# Reshaping a nanobody against an AraC/XylS-type helix-turn-helix protein

The target is an HTH araC/xylS-type domain-containing protein from Lachnoclostridium sp. An181, possibly just one domain of it.

Target sequence: MKIEDIAEKLHITCRYLSKLFLKHMNMTLLAYTNVFRMNQAIKLMADPSLTLTEIAALVGMNDSQHFSKLFKSTIGSCPNDYRRTLTVEHLQL

Starting nanobody (VHH): EVQLVESGGGVVQPGGSLRLSCVASRIIVRFSIMAWYRQTPGNQRDWLATIIPDDIAGYADSVKGRFTVSRDNAKNTVYLQMNSLRPEDTALYYCRDSVNDYWGQGTLVTVSS

Predicted starting complex, target first:
Amino acid sequence: MKIEDIAEKLHITCRYLSKLFLKHMNMTLLAYTNVFRMNQAIKLMADPSLTLTEIAALVGMNDSQHFSKLFKSTIGSCPNDYRRTLTVEHLQL
Amino acid sequence: EVQLVESGGGVVQPGGSLRLSCVASRIIVRFSIMAWYRQTPGNQRDWLATIIPDDIAGYADSVKGRFTVSRDNAKNTVYLQMNSLRPEDTALYYCRDSVNDYWGQGTLVTVSS
């Protein structure tokens, strides 16, 4: 669901909806989208059949270099190294 | 603006344990990506651990199995439980809100006999 669809349903502007989100969540909607993408990417790492390029695409990032840069800046290590640090129990499907 | 206050550092003997706390204000840690780093003099900050909203944590190889990151959403606080401490764990430890790229001032941990 896009922000425009939510704003239309609530009969407010996208700008006003974004301001409400910032006020109550203490982060921008774009920043939260990136939190969501990184959270989903890590969950997808549990599936050993998915490459990091496929994971990036699944979370809406077709530029794998941009995905890797955002992942490292947000998570703290590059996606490949991070995936290796996950526990076996976490990686079980 | 985001404020992060680390505490719990101190002097411990090798093999000892410490729990660091990071109290956050003006963000909701439940919805953010929170991380711990450490820094020794003359070096860049080293990533140690990250926790995401779904409570999945990742660790650097150097601390995996010894350190545990967790959070208490009701207290808006992130923890780093450090066990089996070694002299090489001596560093200034930082809490980070990775989303806003905001850092605390750090809490010093010294591991020595």
């Amino acid at each position: 669901m896009k922000i425009e669809d939510i704003a239309e349903k609530l009969h407010i502007t996208c700008r006003y909806l974004s301001k409400l989100f910032l006020k109550h969540m203490n982060m921008t909607l774009l920043a939260y989208t990136n939190v969501f993408r990184m959270n989903q990417a890590i969950k997808l790492m549990a599936d050993p059949s998915l490459t990091l390029t496929e994971i990036a695409a699944l979370v809406g990032m077709n530029d794998s270099q941009h995905f890797s840069k955002l992942f490292k800046s947000t998570i703290g290590s590059c996606p490949n190294d991070y995936r290796r640090t996950l526990t076996v129990e976490h990686l079980q499907l | 603006e985001v404020q992060l206050v680390e505490s719990g550092g101190g002097v411990v003997q090798p093999g000892g344990s410490l729990r660091l706390s990071c109290v956050a204000s003006r963000i909701i840690v439940r919805f953010s990506i929170m991380a711990w780093y450490r820094q020794t003099p003359g070096n860049q900050r080293d990533w140690l651990a990250t926790i995401i909203p779904d409570d999945i944590a990742g660790y650097a190889d150097s601390v995996k199995g010894r350190f545990t990151v967790s959070r208490d959403n009701a207290k808006n606080t992130v923890y780093l439980q450090m066990n089996s401490l070694r002299p090489e764990d001596t560093a200034l430890y930082y809490c980070r809100d990775s989303v806003n790229d905001y850092w605390g001032q750090g809490t010093l941990v010294t591991v020595s006999s």

Residues are numbered sequentially along each chain, not by an antibody scheme. All structures and outcomes here are computed predictions, not measurements.

The starting binder lies across a largely helical surface. Its CDR1 meets target Met25, Tyr32 and Val35, while CDR2 covers target Asn39, Ile42 and Lys43. Framework Trp47, CDR2 Thr50 and CDR3 Arg96 and Ser98 hydrogen-bond to the target backbone from Ser73 to Ile75. Each mutant is made from, and compared with, the best design so far.

## 1. p.Pro53Phe

Binder Pro53, in CDR2, rests against target Val35. With phenylalanine there, predicted binding is sharply reduced, and the mutant has no reliable docked position. The aromatic ring may be too bulky for this spot beside the helix. The starting design is kept.

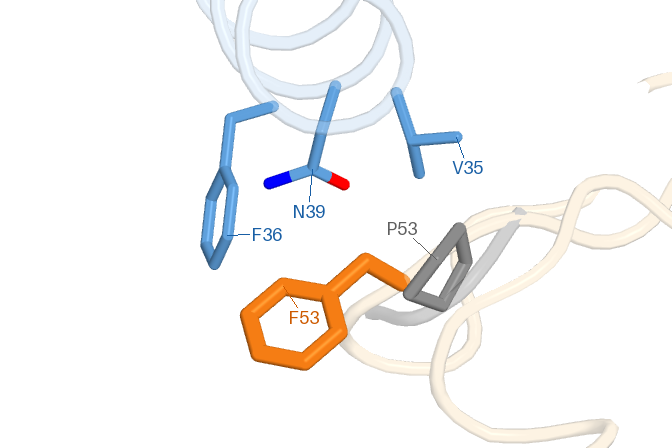
The p.Pro53Phe substitution near target Val35, Phe36 and Asn39, with the old side chain gray, the new one orange and target residues blue. Only one of the repeated predictions is pictured each time, with dashes for its possible hydrogen bonds; only those that persist from model to model count as bonds in the text.

## 2. p.Ile28Met + p.Ile52Thr + p.Gly58Leu

Binder Ile28, in CDR1, touches target Met25. In CDR2, Ile52 lies against target Asn39 and Ile42, and the Gly58 backbone hydrogen-bonds to target Tyr82.

The mutant is a better predicted binder, and all three substitutions are carried forward. Thr52 hydrogen-bonds to target Asn39, Leu58 trades glycine's hydrogen bond for packing against target Ile75 and Tyr82, and Met28 makes no consistent contact. A polar partner for the amide and added hydrophobic cover plausibly outweigh the lost contacts, though no substitution can be credited alone.

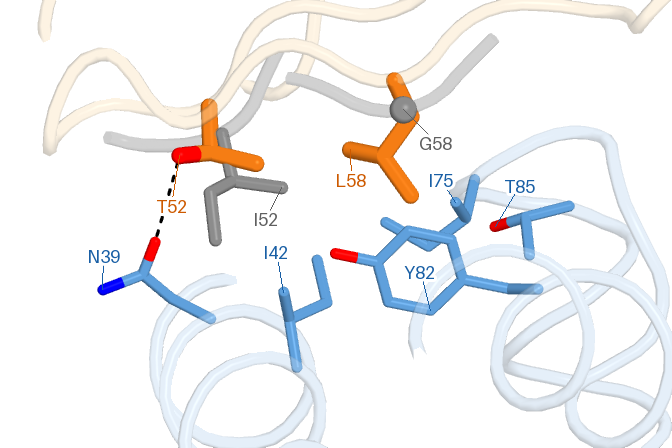
The p.Ile52Thr and p.Gly58Leu substitutions with target Asn39, Ile42, Ile75, Tyr82 and Thr85.

## 3. p.Ile27Pro + p.Phe31Arg + p.Pro53Lys

In the binder, Ile27 grazes target Asn26, Phe31 sits against target Met25 and Tyr32, and Pro53 meets target Val35.

This combination comes out far behind in the prediction and is dropped. No trustworthy pose emerges. Placing positive charges against nonpolar surfaces is a likely cost, and the new proline could also distort CDR1.

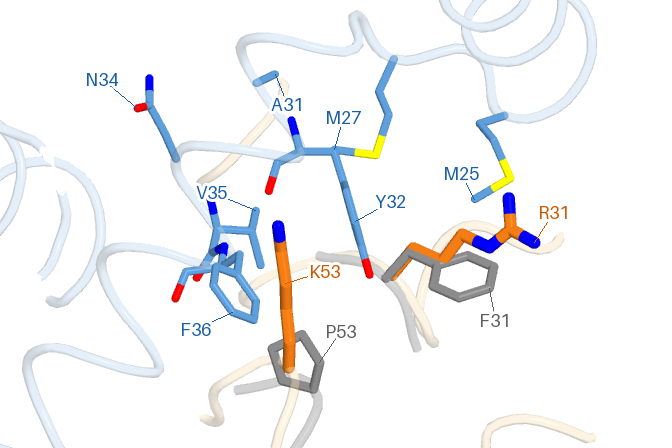
The p.Phe31Arg and p.Pro53Lys substitutions, laid onto the earlier design's pose near target Met25, Tyr32 and Val35.

## 4. p.Val99Ala

Binder Val99, in CDR3, contacts target Met27, Ala31 and Val35. The modelled interface improves with alanine, making this the best design so far.

Ala99 only brushes those residues, while neighbouring binder Asn100 now reaches target Met27. The contacts do not fully explain the gain, but removing a branched side chain may let the loop settle more comfortably.

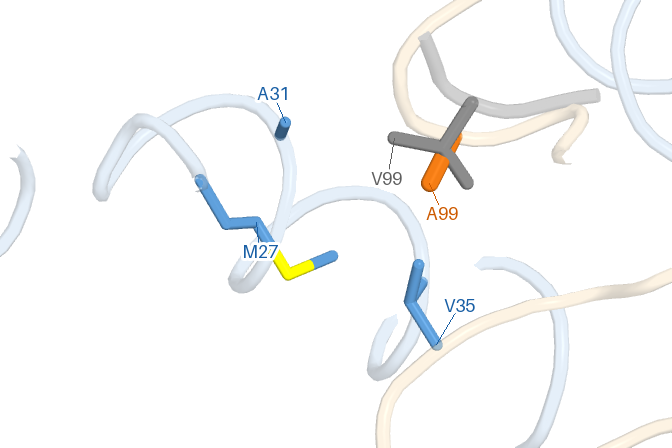
The p.Val99Ala substitution facing target Met27, Ala31 and Val35.

## 5. p.Arg26Lys + p.Phe31Asn + p.Arg96Tyr

Binder Arg26 makes a backbone hydrogen bond with target Asn26, Phe31 leans on target Met25 and Tyr32, and Arg96 hydrogen-bonds to the backbone of target Ser73.

The result is a much poorer predicted binder, with no dependable placement, and is discarded. Asparagine offers little of phenylalanine's nonpolar surface, and tyrosine may not reproduce the Arg96 bond. Either could contribute, as could the change at position 26.

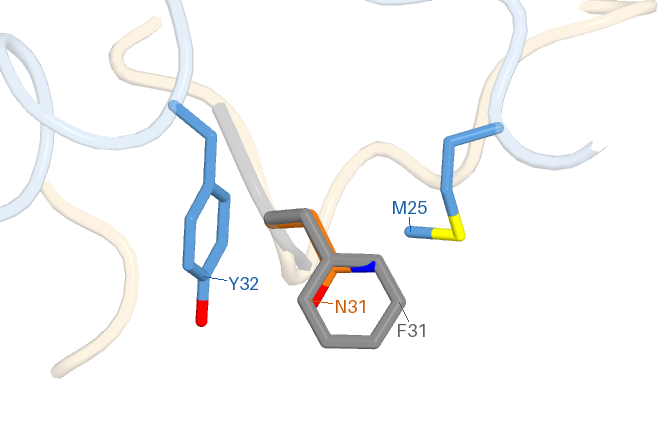
The p.Phe31Asn substitution, laid onto the earlier design's pose beside target Met25 and Tyr32.

## 6. p.Asp54Gln

Binder Asp54, in CDR2, lies against target Asn39 and Lys43, hydrogen-bonding to the former and forming a salt bridge with the latter.

The modelled interface deteriorates severely, so aspartate stays. Gln54 still touches target Asn39, but the hydrogen bond and salt bridge vanish, and binder Asn100 leaves target Met27. Because this substitution stands alone, it is good evidence that a short, negatively charged side chain suits the site.

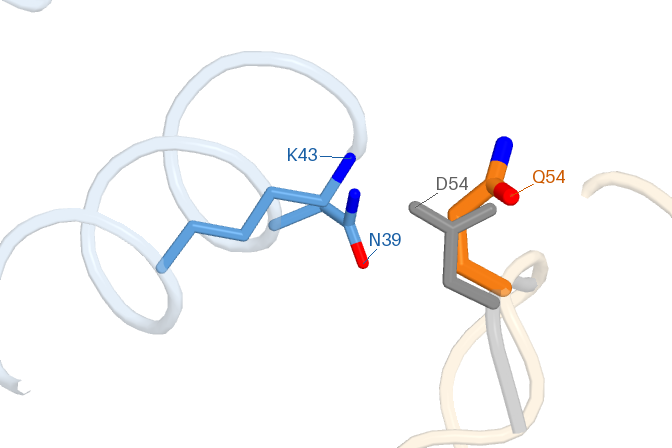
The p.Asp54Gln substitution with target Asn39 and Lys43.

## 7. p.Thr52Ile + p.Ala99Val

Both substitutions restore starting residues. Binder Thr52 currently hydrogen-bonds to target Asn39, and Ala99 lightly touches target Met27, Ala31 and Val35.

Predicted binding is reduced, and Thr52 and Ala99 are retained. Ile52 packs against target Asn39 and Ile42 but has no hydroxyl to offer, and Val99 presses on target Ala31 and Val35. Mutant 4 already favors alanine at 99, so this result cannot establish the separate value of Thr52.

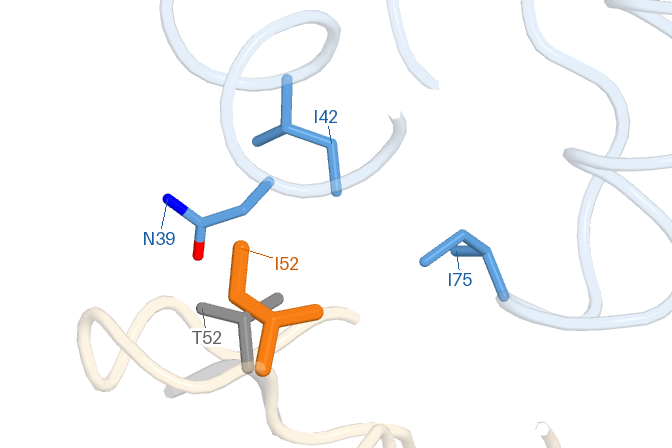
The p.Thr52Ile substitution among target Asn39, Ile42 and Ile75.

## 8. p.Ile56Leu + p.Leu58Asp

In CDR2, binder Ile56 contacts target Ile42 and Lys43, while Leu58 covers target Ile42, Ile75 and Tyr82.

Predicted binding falls steeply, no convincing pose is found, and neither substitution is kept. Burying a carboxylate in this hydrophobic patch seems the likelier problem, although the altered branching at 56 may also matter.

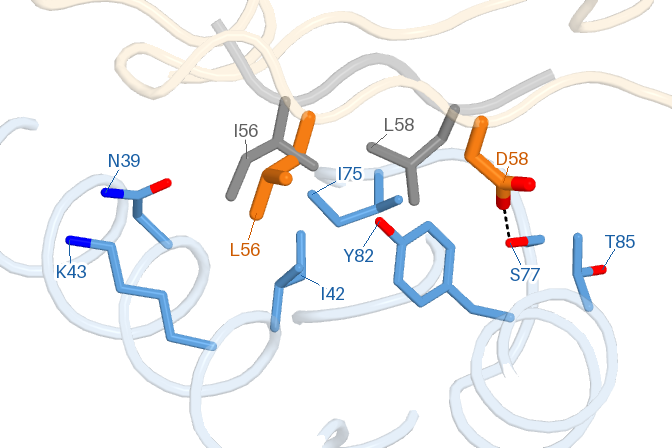
The p.Ile56Leu and p.Leu58Asp substitutions near target Ile42, Lys43, Ile75 and Tyr82.

## 9. p.Ile33Phe

Binder Ile33, in CDR1, nestles among target Val35, Thr74 and Ile75. The phenylalanine mutant comes out far behind in the prediction and is set aside.

Phe33 keeps those partners and also reaches target Met38, Asn39 and Ile42. However, binder Thr52 loses its hydrogen bond to target Asn39, Asp54 stops packing there, and Pro53 leaves target Val35. The ring appears to crowd CDR2, a reminder that one residue's extra contacts can cost its neighbours theirs.

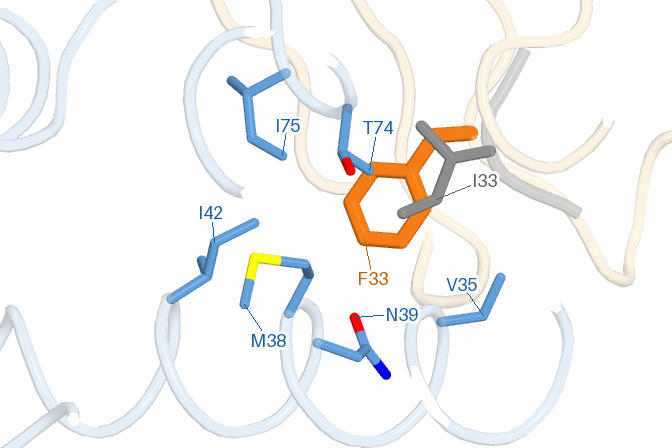
The p.Ile33Phe substitution among target Val35, Met38, Asn39, Ile42, Thr74 and Ile75.

## 10. p.Ile56Ala

Binder Ile56 lies across target Ile42 and Lys43. Shortening it to alanine gives a poorer predicted binder, so isoleucine remains.

Ala56 scarcely reaches target Ile42, suggesting that the larger side chain supplies useful hydrophobic cover. Farther away, binder Ala99 closes on target Ala31, but Phe31 slips off target Tyr32 and Lys64 loses a salt bridge with target Glu89.

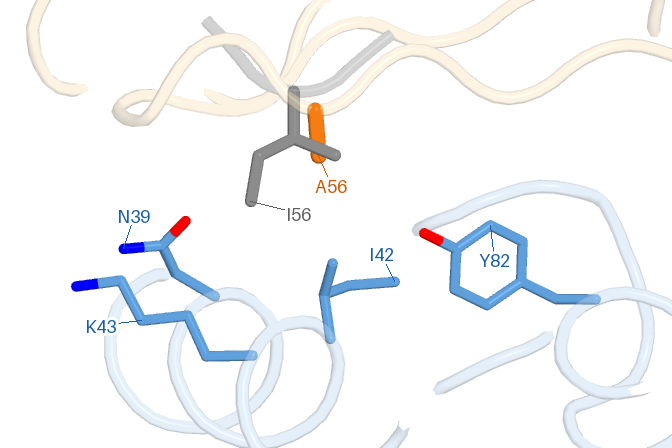
The p.Ile56Ala substitution near target Asn39, Ile42, Lys43 and Tyr82.

## 11. p.Ile27Met + p.Phe31Ser

Binder Ile27 skims target Met25 and Asn26, and Phe31 is seated against target Met25 and Tyr32.

The modelled interface deteriorates greatly, and the pair is dropped. Binder Met27 finds no lasting partner, and Ser31 merely grazes target Met27 and Val35. Losing the aromatic packing is the probable cause. Every replacement of Phe31 so far fits that reading, though each comes with other substitutions.

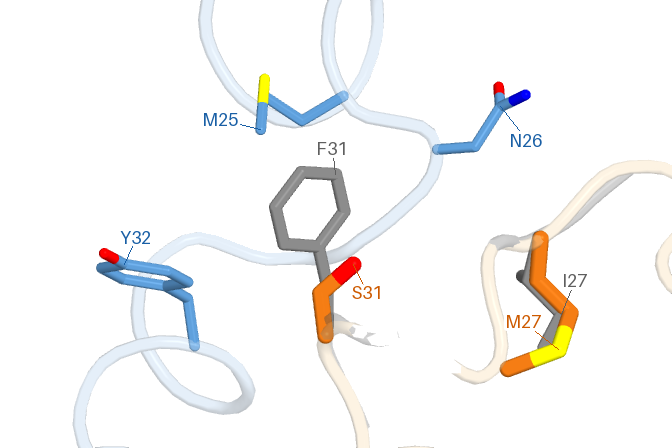
The p.Ile27Met and p.Phe31Ser substitutions beside target Met25, Asn26 and Tyr32.

## 12. p.Ile33Leu

Here binder Ile33, which contacts target Val35, Thr74 and Ile75, becomes its isomer leucine. Predicted binding is essentially unchanged, and the best design so far keeps Ile33.

Leu33 holds the same partners and adds target Met38, while binder Trp47 gains packing against target Ile75. Set beside the phenylalanine mutant, this suggests that size matters more here than exact branching.

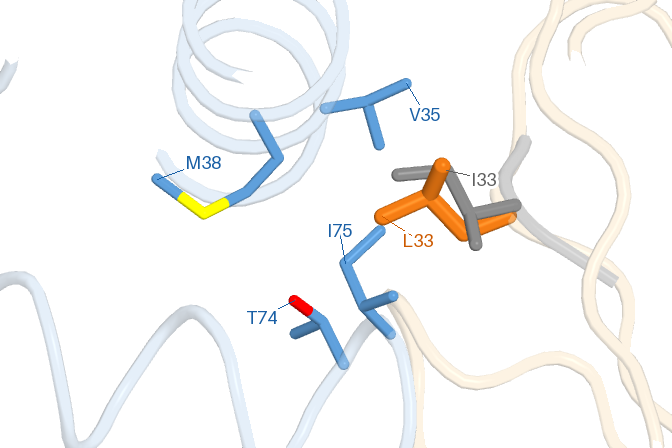
The p.Ile33Leu substitution with target Val35, Met38, Thr74 and Ile75.

## 13. p.Thr50Ile

Binder Thr50, in CDR2, both touches target Ile75 and hydrogen-bonds to its backbone. With isoleucine, the design comes out behind in the prediction, so threonine stays.

Ile50 preserves the packing but loses the hydrogen bond. Binder Ile33 and Leu58 also part from target Ile75, and Trp47 from target Ser77. The small hydroxyl-bearing side chain probably satisfies the backbone while leaving its neighbours room.

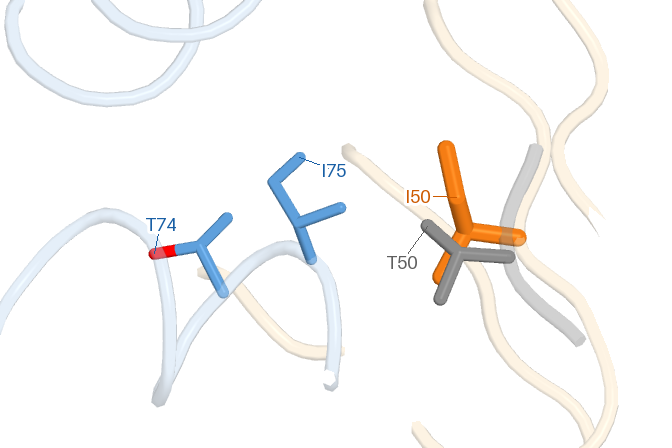
The p.Thr50Ile substitution next to target Thr74 and Ile75.

## 14. p.Pro53Leu + p.Asp55Gly

Binder Pro53 rests on target Val35, while Asp55, also in CDR2, has no consistent target contact.

Predicted binding is improved, and both substitutions are carried forward. Leu53 spreads over target Val35, Phe36 and Asn39 and makes a backbone hydrogen bond with Asn39. Binder Asp54 gains such a bond too, and Thr52 reaches target Ile42, although Asp54 and Ile56 give up some packing.

Leucine may fit where phenylalanine is too bulky, and unlike proline it has a backbone NH to donate. Gly55 stays clear of the target but could ease the loop's turn, so the credit cannot be divided.

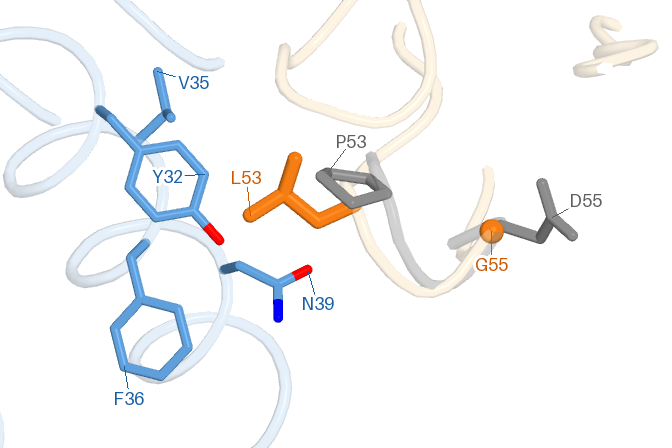
The p.Pro53Leu and p.Asp55Gly substitutions near target Tyr32, Val35, Phe36 and Asn39.

## 15. p.Thr52Ala + p.Asp54Asn + p.Asn100Thr

Binder Thr52 and Asp54 both hydrogen-bond to target Asn39. Thr52 also touches target Ile42, Asp54 pairs with target Lys43, and Asn100 in CDR3 contacts target Met27.

This mutant is a poorer predicted binder and is not kept. Thr100 maintains its contact, but Ala52 and Asn54 only graze their partners, and binder Ser98 loses its hydrogen bond to target Thr74. Dismantling the polar network around target Asn39 and Lys43 is the likeliest explanation.

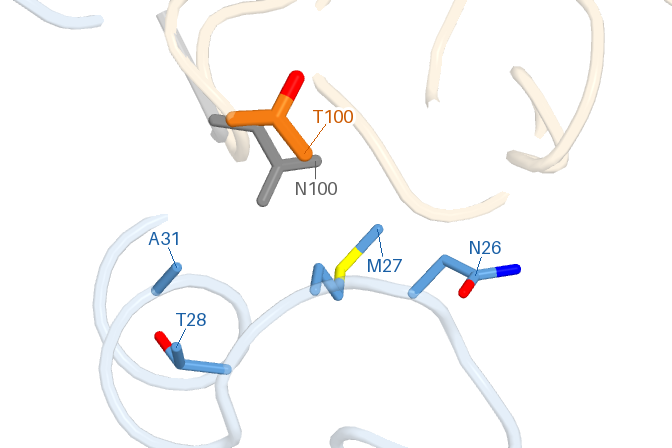
The p.Asn100Thr substitution beside target Asn26, Met27, Thr28 and Ala31.

## 16. p.Arg26Trp + p.Asp54Lys

Binder Arg26 has a backbone hydrogen bond with target Asn26, while Asp54 engages target Asn39 and Lys43.

Predicted binding is drastically reduced, leaving no credible pose, and the mutant is discarded. Lys54 would put a positive charge beside target Lys43, probably turning attraction into repulsion. Any effect of Trp26 cannot be separated out.

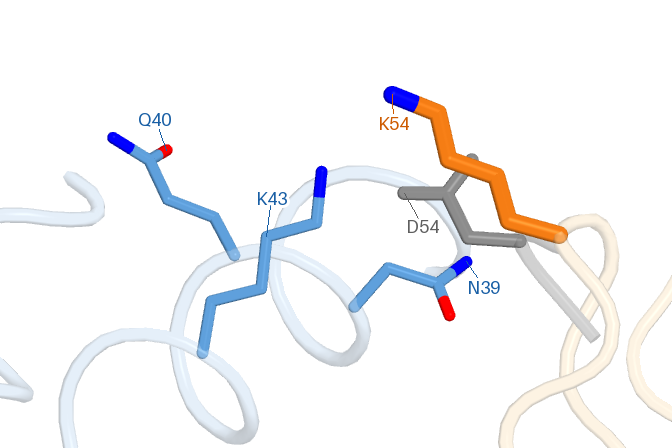
The p.Asp54Lys substitution near target Asn39, Gln40 and Lys43.

## The resulting design and what this target wants

The best design overall is mutant 14, which carries p.Ile28Met + p.Ile52Thr + p.Pro53Leu + p.Asp55Gly + p.Gly58Leu + p.Val99Ala. It is a far better predicted binder than the starting nanobody, and its interface is modelled with confidence.

Final sequence: EVQLVESGGGVVQPGGSLRLSCVASRIMVRFSIMAWYRQTPGNQRDWLATITLDGIALYADSVKGRFTVSRDNAKNTVYLQMNSLRPEDTALYYCRDSANDYWGQGTLVTVSS

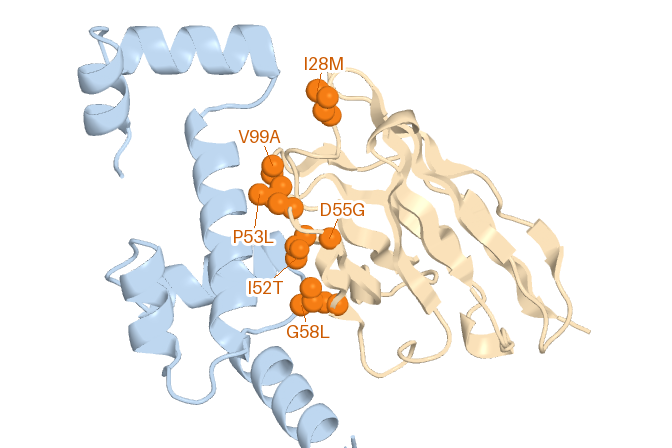
The whole final complex, with the target pale blue, the binder pale orange and side chains that differ from the start as orange spheres.

The predictions favor well-fitted hydrophobic side chains at several binder positions: phenylalanine at 31 against target Met25 and Tyr32, isoleucine or leucine at 33 against target Val35 and Ile75, and isoleucine at 56 against target Ile42. Leucines at 53 and 58 cover target Phe36 and Tyr82 respectively, though each is supported only in combination. At 99, alanine is preferred to valine.

They also favor short polar side chains with specific partners: binder Asp54 for target Asn39 and Lys43, Thr50 for the target Ile75 backbone, and probably Thr52 for target Asn39. Binder Trp47, Arg96 and Ser98 also hold the target backbone, but are not tested individually.

The predictions argue against phenylalanine at 33 or 53, trimming Ile56 to alanine, and giving up the Thr50 hydroxyl or the negative charge at 54. More tentatively, they disfavor polar residues at 31 and charges at 53 or 58, where the target presents a largely nonpolar surface.